Target, the assimilatory nitrite reductase [NAD(P)H] small subunit from Paenibacillaceae: MLHPVAEQLVCFYEIGNIDDFPKKVGRVVCVEETEVALFRLDDDQFYAVANRNPHPRGGTLVDGIVSDLFLYDPLYDWKISLVDGTVQAPDRGQVEVYPVVVEGKTVKLGLPACDNFLS

Starting nanobody, numbered sequentially: QVQLVESGGGSVQAGGSLRLSCAASGNTSDIYIMGWFRQAPGKEREGVAALWKIGGATYYADSVKGRFTVSLDNAKNTVYLQMNSLKPEDTALYYCAAPDPSGYGINLSDGAYNYWGQGTQVTVSA

Modelled complex:
């Protein structure tokens, strides 16, 4: 399923240095009132999802366990794709995913709706 | 397996333009991001631009913002890099690359990319 938010202007915000993010441990990043769970994997790839559990009972995602390209949520053991944010069968749900850029050692997070003038 | 082939490189004078192409073939259905990189003599390879195929988000290094544009032709499975207002500092071997597996969390670090073209030379004379 396409992610329609990514068809809008996406603005990138500096969120830190690559060394600030331990591998395989989720980190909470807050930018413009958006709370994101950021995961750095062993191959130095980053994946970013909204830090809001799609399960009806709620919760966060940052303390989940990552294996391959899937996040297993910390409360309900839902399996969530880090690639497209889909909750895997037999469960259902969607989590917003965001692009991440590493340039040199600087990590930047892409957020939609760039009304903040990108200064 | 994915194969990437760059073309369109050449020599131009400063202020000129070139359009690079990156044709992708093979099992491309799981590739969601394409990156452009360049390597000048004596320098490390650096990221230039990225395009997220779903949604069309793009990112550009500060050194090329406003001068370079990435675009995609889905029908030809080809990504383009339009380079305008070229400067001698843009002289480099240009590569396209794709991660495997990929997603929105892929970056301009060349360590995150698994498939690389052989590169196409761009030379900008003063």
């Amino acid at each position: 399923m396409l992610h329609p938010v990514a068809e809008q202007l996406v603005c990138f915000y500096e969120i830190g240095n690559i060394d600030d993010f331990p591998k395989k441990v989720g980190r909470v990043v807050c930018v413009e009132e958006t709370e994101v769970a950021l995961f750095r994997l062993d191959d130095d790839q980053f994946y970013a999802v909204a830090n809001r559990n799609p399960h009806p009972r709620g919760g966060t995602l940052v303390d989940g366990i990552v294996s391959d390209l899937f996040l297993y949520d910390p409360l309900y053991d839902w399996k969530i794709s880090l690639v497209d944010g889909t909750v895997q069968a037999p469960d259902r749900g969607q989590v917003e995913v965001y692009p991440v850029v590493v340039e040199g050692k600087t990590v930047k997070l892409g957020l939609p709706a760039c009304d903040n003038f990108l200064s | 397996q994915v194969q990437l082939v760059e073309s369109g490189g050449g020599s131009v004078q400063a202020g000129g333009s070139l359009r690079l192409s990156c044709a992708a073939s093979g099992n491309t259905s799981d590739i969601y991001i394409m990156g452009w990189f360049r390597q000048a003599p004596g320098k490390e390879r650096e990221g230039v631009a990225a395009l997220w195929k779903i949604g069309g988000a793009t990112y550009y290094a500060d050194s090329v913002k406003g001068r370079f544009t990435v675009s995609l032709d889905n029908a030809k499975n080809t990504v383009y890099l339009q380079m305008n207002s070229l400067k001698p500092e843009d002289t480099a071997l240009y590569y396209c690359a794709a991660p495997d597996p990929s997603g929105y969390g892929i970056n301009l670090s060349d360590g995150a990319y698994n498939y690389w073209g052989q590169g196409t030379q761009v030379t900008v004379s003063a």

All structures and binding outcomes here are predictions from computed complexes, not measurements.

Problem: Do G55K and G105R improve the nanobody's complementarity with the target?

Solution: No, predicted binding worsens sharply, so the starting design remains the parent, the best design so far. Binder Gly55 grazes target Ala6 and Glu7, while binder Gly105 lies near target Phe46, Tyr47 and Tyr98. Long, charged replacements may not fit, but the mutant cannot be placed reliably.

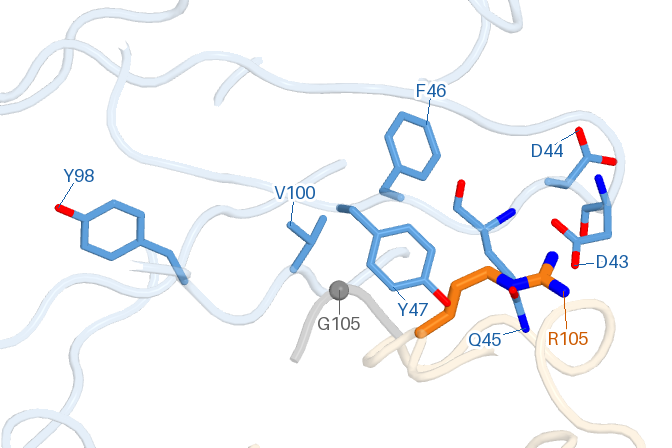
G105R near target Phe46, Tyr47 and Tyr98, with the old residue gray, the new orange and the target's blue. In every panel, a dashed line is a polar contact in that particular model; a bond that most other predictions lack is treated as absent in the text.

Problem: Would Y32K, G105A and L108I tighten or loosen the grip?

Solution: Loosen it, by prediction, and the parent stays. Binder Tyr32 and Leu108 rest against target Val83 and Val101, respectively. The changes may disturb this hydrophobic packing, though the mutant's position is uncertain.

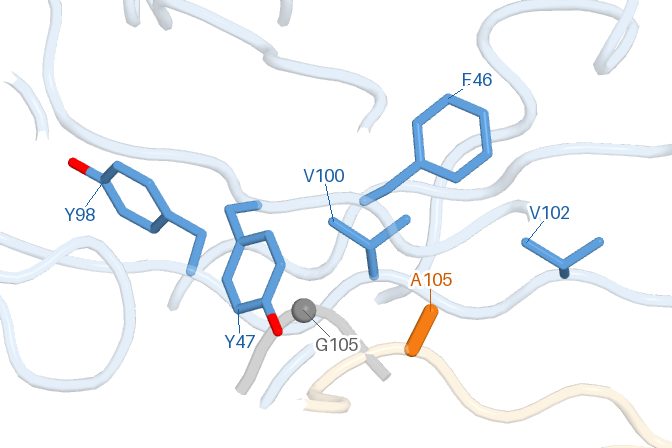
G105A near target Phe46, Tyr47 and Tyr98.

Problem: Is the G103L, S109F mutant a better or worse candidate to order than the parent?

Solution: Worse; predicted binding drops. Binder Gly103 skims target Tyr47 and Val83, and binder Ser109 skims target Val102. Both changes add bulk, but without a dependable model neither can be singled out.

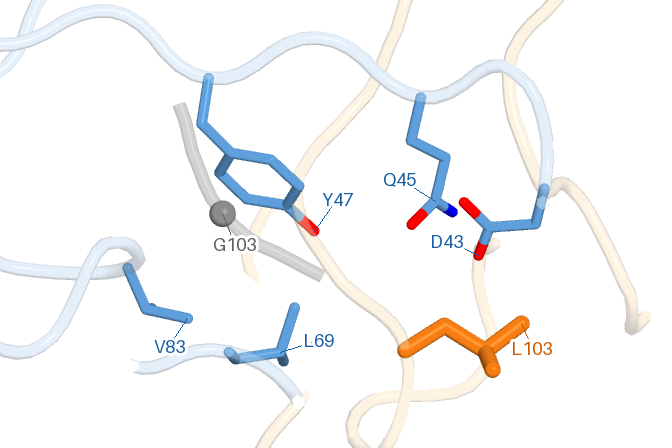
G103L near target Tyr47, Leu69 and Val83.

Problem: Do I106R and A112E help or hurt?

Solution: They hurt predicted binding. Binder Ile106 lies near target Phe46 and Val100, and binder Ala112 leans on target Gln45. Charges may be costly in place of these nonpolar groups, although the new contacts are unclear.

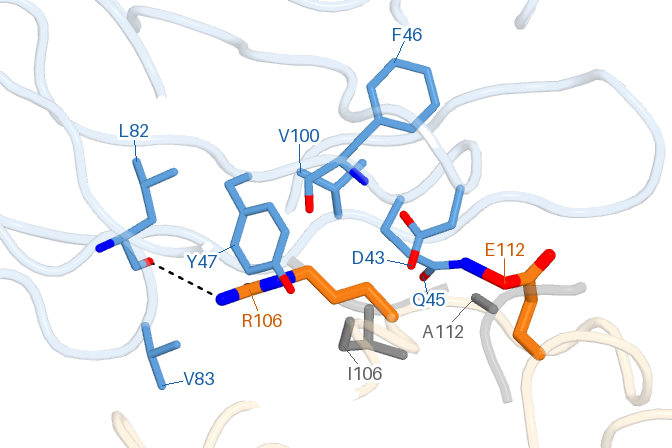
I106R and A112E near target Gln45, Phe46 and Val100.

Problem: Is binding lower or higher after W52E and S109Y?

Solution: Much lower in the prediction, with no trustworthy placement. Binder Trp52 covers target Phe12, Pro99 and Val101, a hydrophobic patch that glutamate probably suits poorly. S109Y may contribute too.

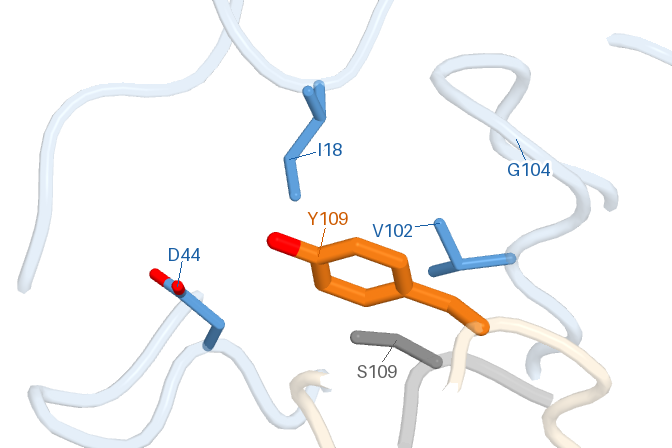
S109Y near target Val102 and Gly104.

Problem: Claim: the Y32H, I33V mutant binds better than the parent. Agree or disagree?

Solution: Agree, it is predicted to bind better and becomes the parent. Binder His32 meets target Val83 as tyrosine does, and position 33 makes no lasting contact either way. Binder Ile106 gains backbone hydrogen bonds with target Val100 and Val102, which the local contacts do not explain.

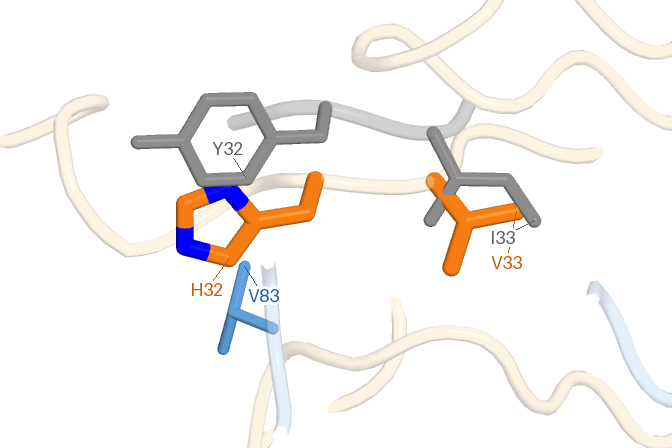
Y32H and I33V with target Val83.

Problem: Do Y59F and Y104D improve complementarity at the interface?

Solution: No, computed binding worsens greatly, leaving no credible pose. Phenylalanine lacks the hydroxyl of binder Tyr59, which hydrogen-bonds to target Glu103 and Lys108. Aspartate puts a charge where binder Tyr104 covers target Val97, Tyr98 and Pro99. Either loss could matter.

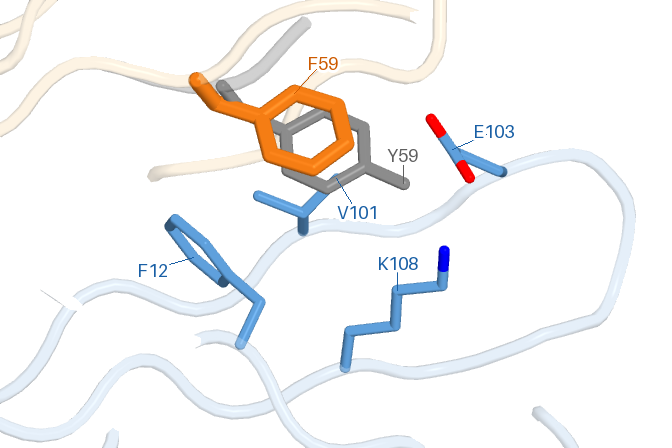
Y59F near target Phe12, Glu103 and Lys108.

Problem: Would G55Y and S109F tighten or loosen the grip?

Solution: Tighten it, as modelled, and both carry forward. Where glycine only grazes target Gln8, binder Tyr55 lies against target Val10, Glu96, Pro99 and Pro112, hydrogen-bonding to Glu96 and the Val97 backbone. Binder Phe109 trades serine's hydrogen bond to the target Gly104 backbone for packing against target Glu103. Either ring may help by burying more surface.

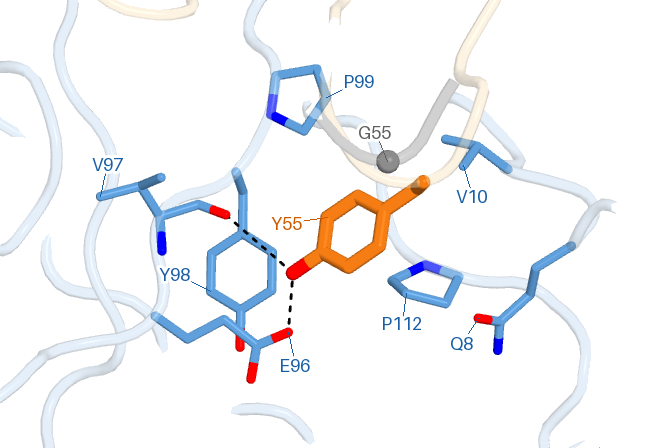
G55Y near target Val10, Glu96, Pro99 and Pro112.

Problem: Is the H32Y, P101L, A112R mutant a better or worse candidate to order?

Solution: Better; predicted binding improves, making it the parent. Unlike alanine, binder Arg112 reaches the target Asp43 backbone with a hydrogen bond. Restored binder Tyr32 meets target Val83 more fully than histidine, while binder Leu101 loosens proline's contact with target Leu69. Binder Tyr55 also exchanges some contacts for backbone pairing with target Gln8. The credit cannot be apportioned.

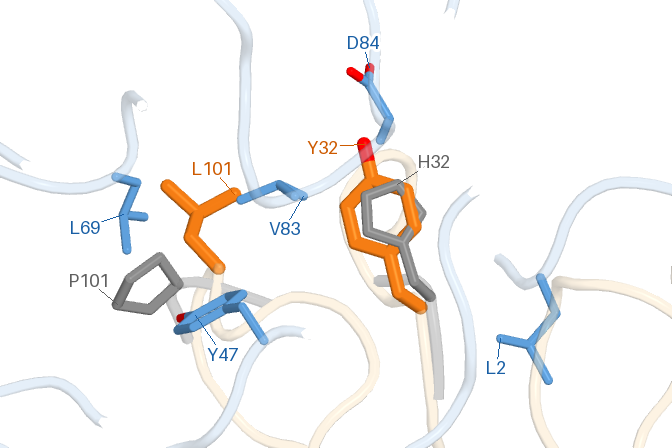
H32Y and P101L near target Leu69 and Val83.

Problem: Do P99Q and I106Y help or hurt?

Solution: They hurt predicted binding badly. Binder Ile106 pairs its backbone with target Val100 and Val102, whereas binder Pro99 has no stable contact. Losing proline's rigidity might reshape the CDR3 loop, but no reliable structure confirms this.

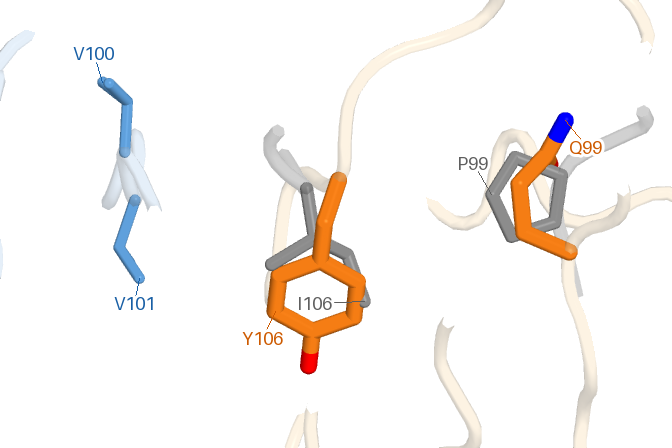
P99Q and I106Y with target Val100 and Val101.

Problem: Is binding lower or higher after Y104L and L108W?

Solution: Lower, as computed. Binder Leu104 keeps tyrosine's contacts with target Val83, Val97 and Val100. Binder Trp108 keeps the backbone bond to target Val102 but loses leucine's packing against target Val101, suggesting that side-chain fit matters even when backbone pairing survives.

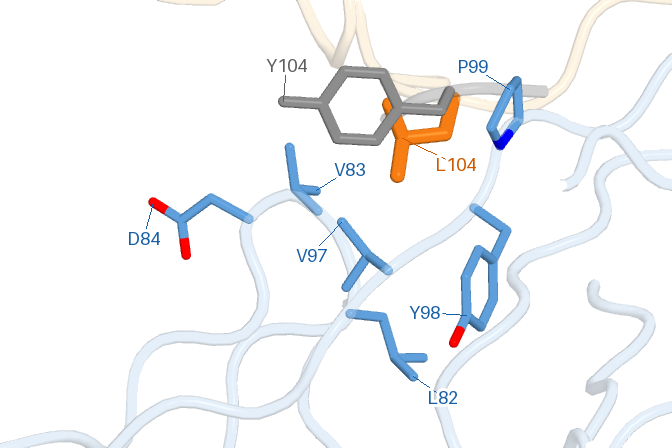
Y104L near target Val83 and Val97.

Problem: Claim: the S29D, I106Y, L108F mutant beats the parent. Agree or disagree?

Solution: Disagree; predicted binding is about equal, so the parent stays. Binder position 29 still just brushes target Met1, and binder Phe108 packs against target Glu103 instead of Val101. Backbone bonds to target Val100 and Val102 persist. Tyrosine thus seems tolerable at 106, casting suspicion on P99Q in the earlier pair.

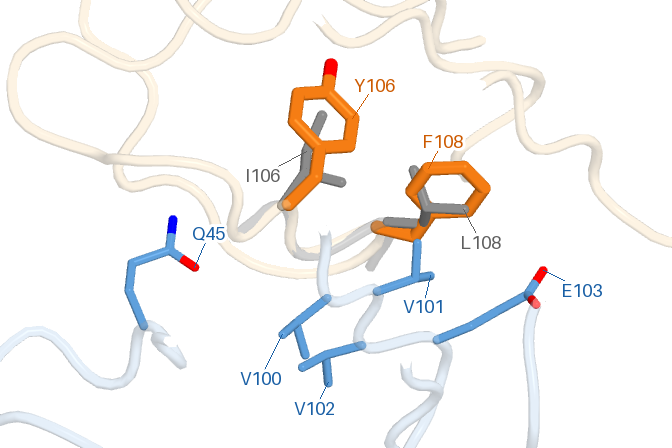
I106Y and L108F along target Val100 through Glu103.

Problem: Do L51P and Y59F improve complementarity?

Solution: No, predicted binding falls steeply, and the mutant's placement is unresolved. Binder Leu51 contacts target Leu2, and proline could distort the strand carrying binder Trp52. Y59F again removes the hydroxyl by target Glu103 and Lys108, though its own effect is not isolated.

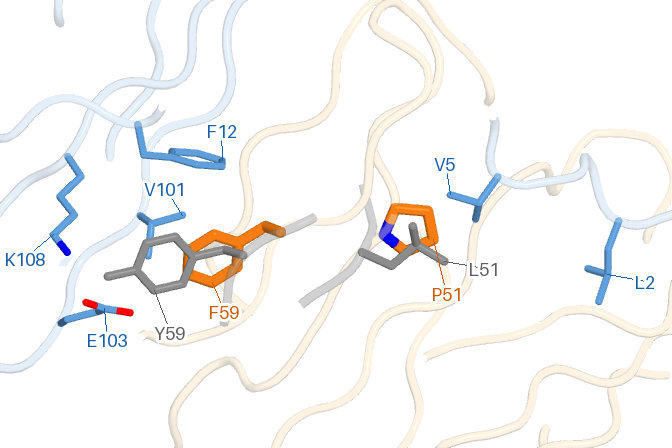
L51P and Y59F near target Leu2, Glu103 and Lys108.

Problem: Would Y55G and F109K tighten or loosen the grip?

Solution: Loosen it greatly, by prediction. Binder Gly55 gives up tyrosine's packing against target Gln8, Val10 and Pro112 and its hydrogen bonds to Gln8 and Glu96. Neighboring binder Ile54 loses target Val97 and Pro99, so the ring may steady this loop. Binder Lys109 also retains little of phenylalanine's contact with target Gly104.

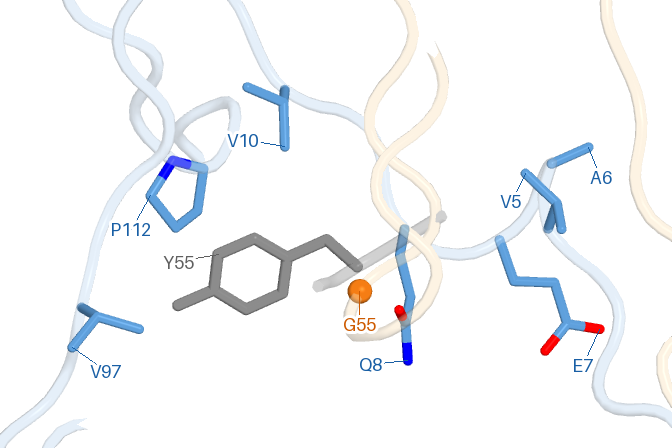
Y55G near target Gln8, Val10 and Pro112.

Problem: Is the G103K, R112H mutant a better or worse candidate to order?

Solution: Far worse; computed binding plunges. Binder His112 rests on target Gln45 but loses arginine's bond to target Asp43. Binder Lys103 only skims the surface, as glycine does, yet its neighbor Tyr104 loses contact with target Val97 and backbone pairing with target Val100. Glycine may permit the loop shape that this pairing needs.

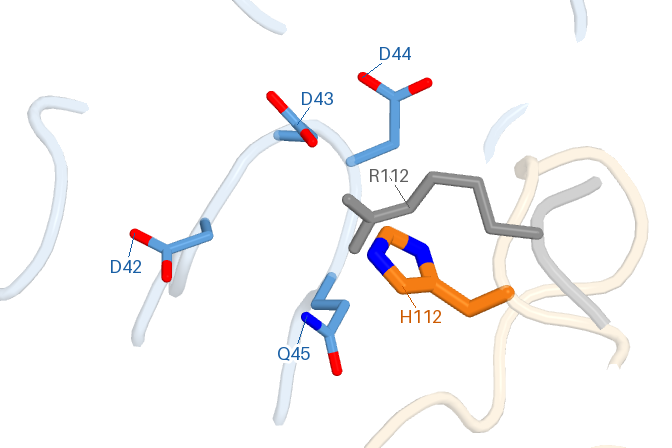
R112H near target Asp43 and Gln45.

Problem: Do I54L and R112K help or hurt?

Solution: They hurt modelled binding. Binder Leu54 keeps isoleucine's contacts with target Val97 and Pro99 and adds Tyr98, but binder Lys112 loses the bond to target Asp43. Positive charge alone may not replace arginine's reach and hydrogen-bonding geometry.

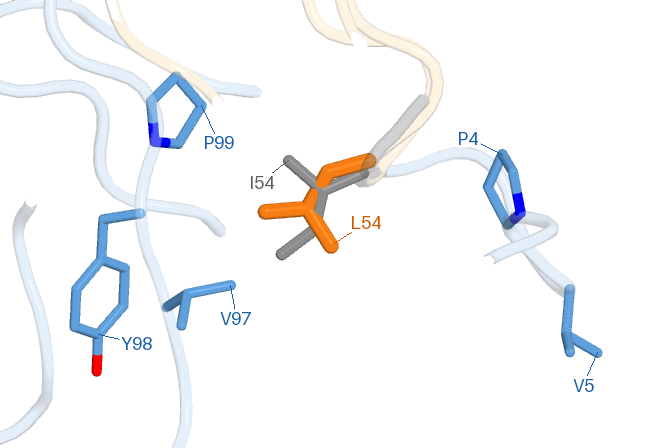
I54L near target Val97, Tyr98 and Pro99.

The best design overall carries I33V, G55Y, P101L, S109F and A112R: QVQLVESGGGSVQAGGSLRLSCAASGNTSDIYVMGWFRQAPGKEREGVAALWKIYGATYYADSVKGRFTVSLDNAKNTVYLQMNSLKPEDTALYYCAAPDLSGYGINLFDGRYNYWGQGTQVTVSA

It is predicted to bind far better than the start, with moderate confidence in its interface.

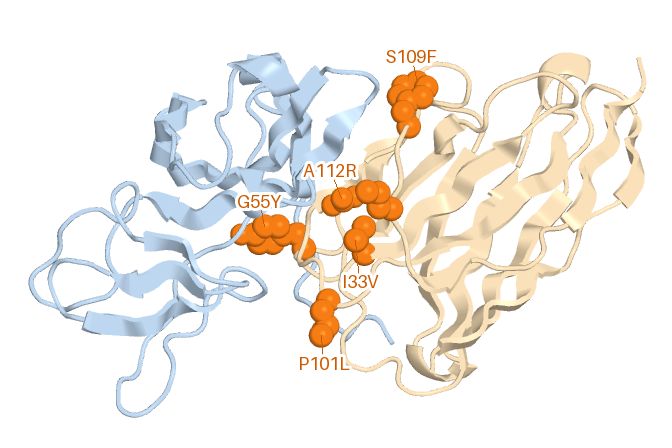
The final complex, with the target pale blue, the binder pale orange and side chains that differ from the start as orange spheres.

The predictions favor a binder whose CDR3 backbone, at 104, 106 and 108, pairs with the target strand at Val100 and Val102. Hydrophobic binder side chains surround this pairing: Trp52 and Leu108 on target Val101, Ile54 and Tyr104 on target Val97, and Tyr32 on target Val83. They also favor tyrosines that both pack and hydrogen-bond at binder positions 55 and 59, phenylalanine at 109, and arginine at 112 reaching the target Asp43 backbone.

They disfavor charges in place of interface aromatics, removing the binder's Tyr59 hydroxyl, enlarging its Gly103 or Gly105, and adding proline at 51 or removing it at 99. Because every mutant combines changes, each single-position preference remains an inference.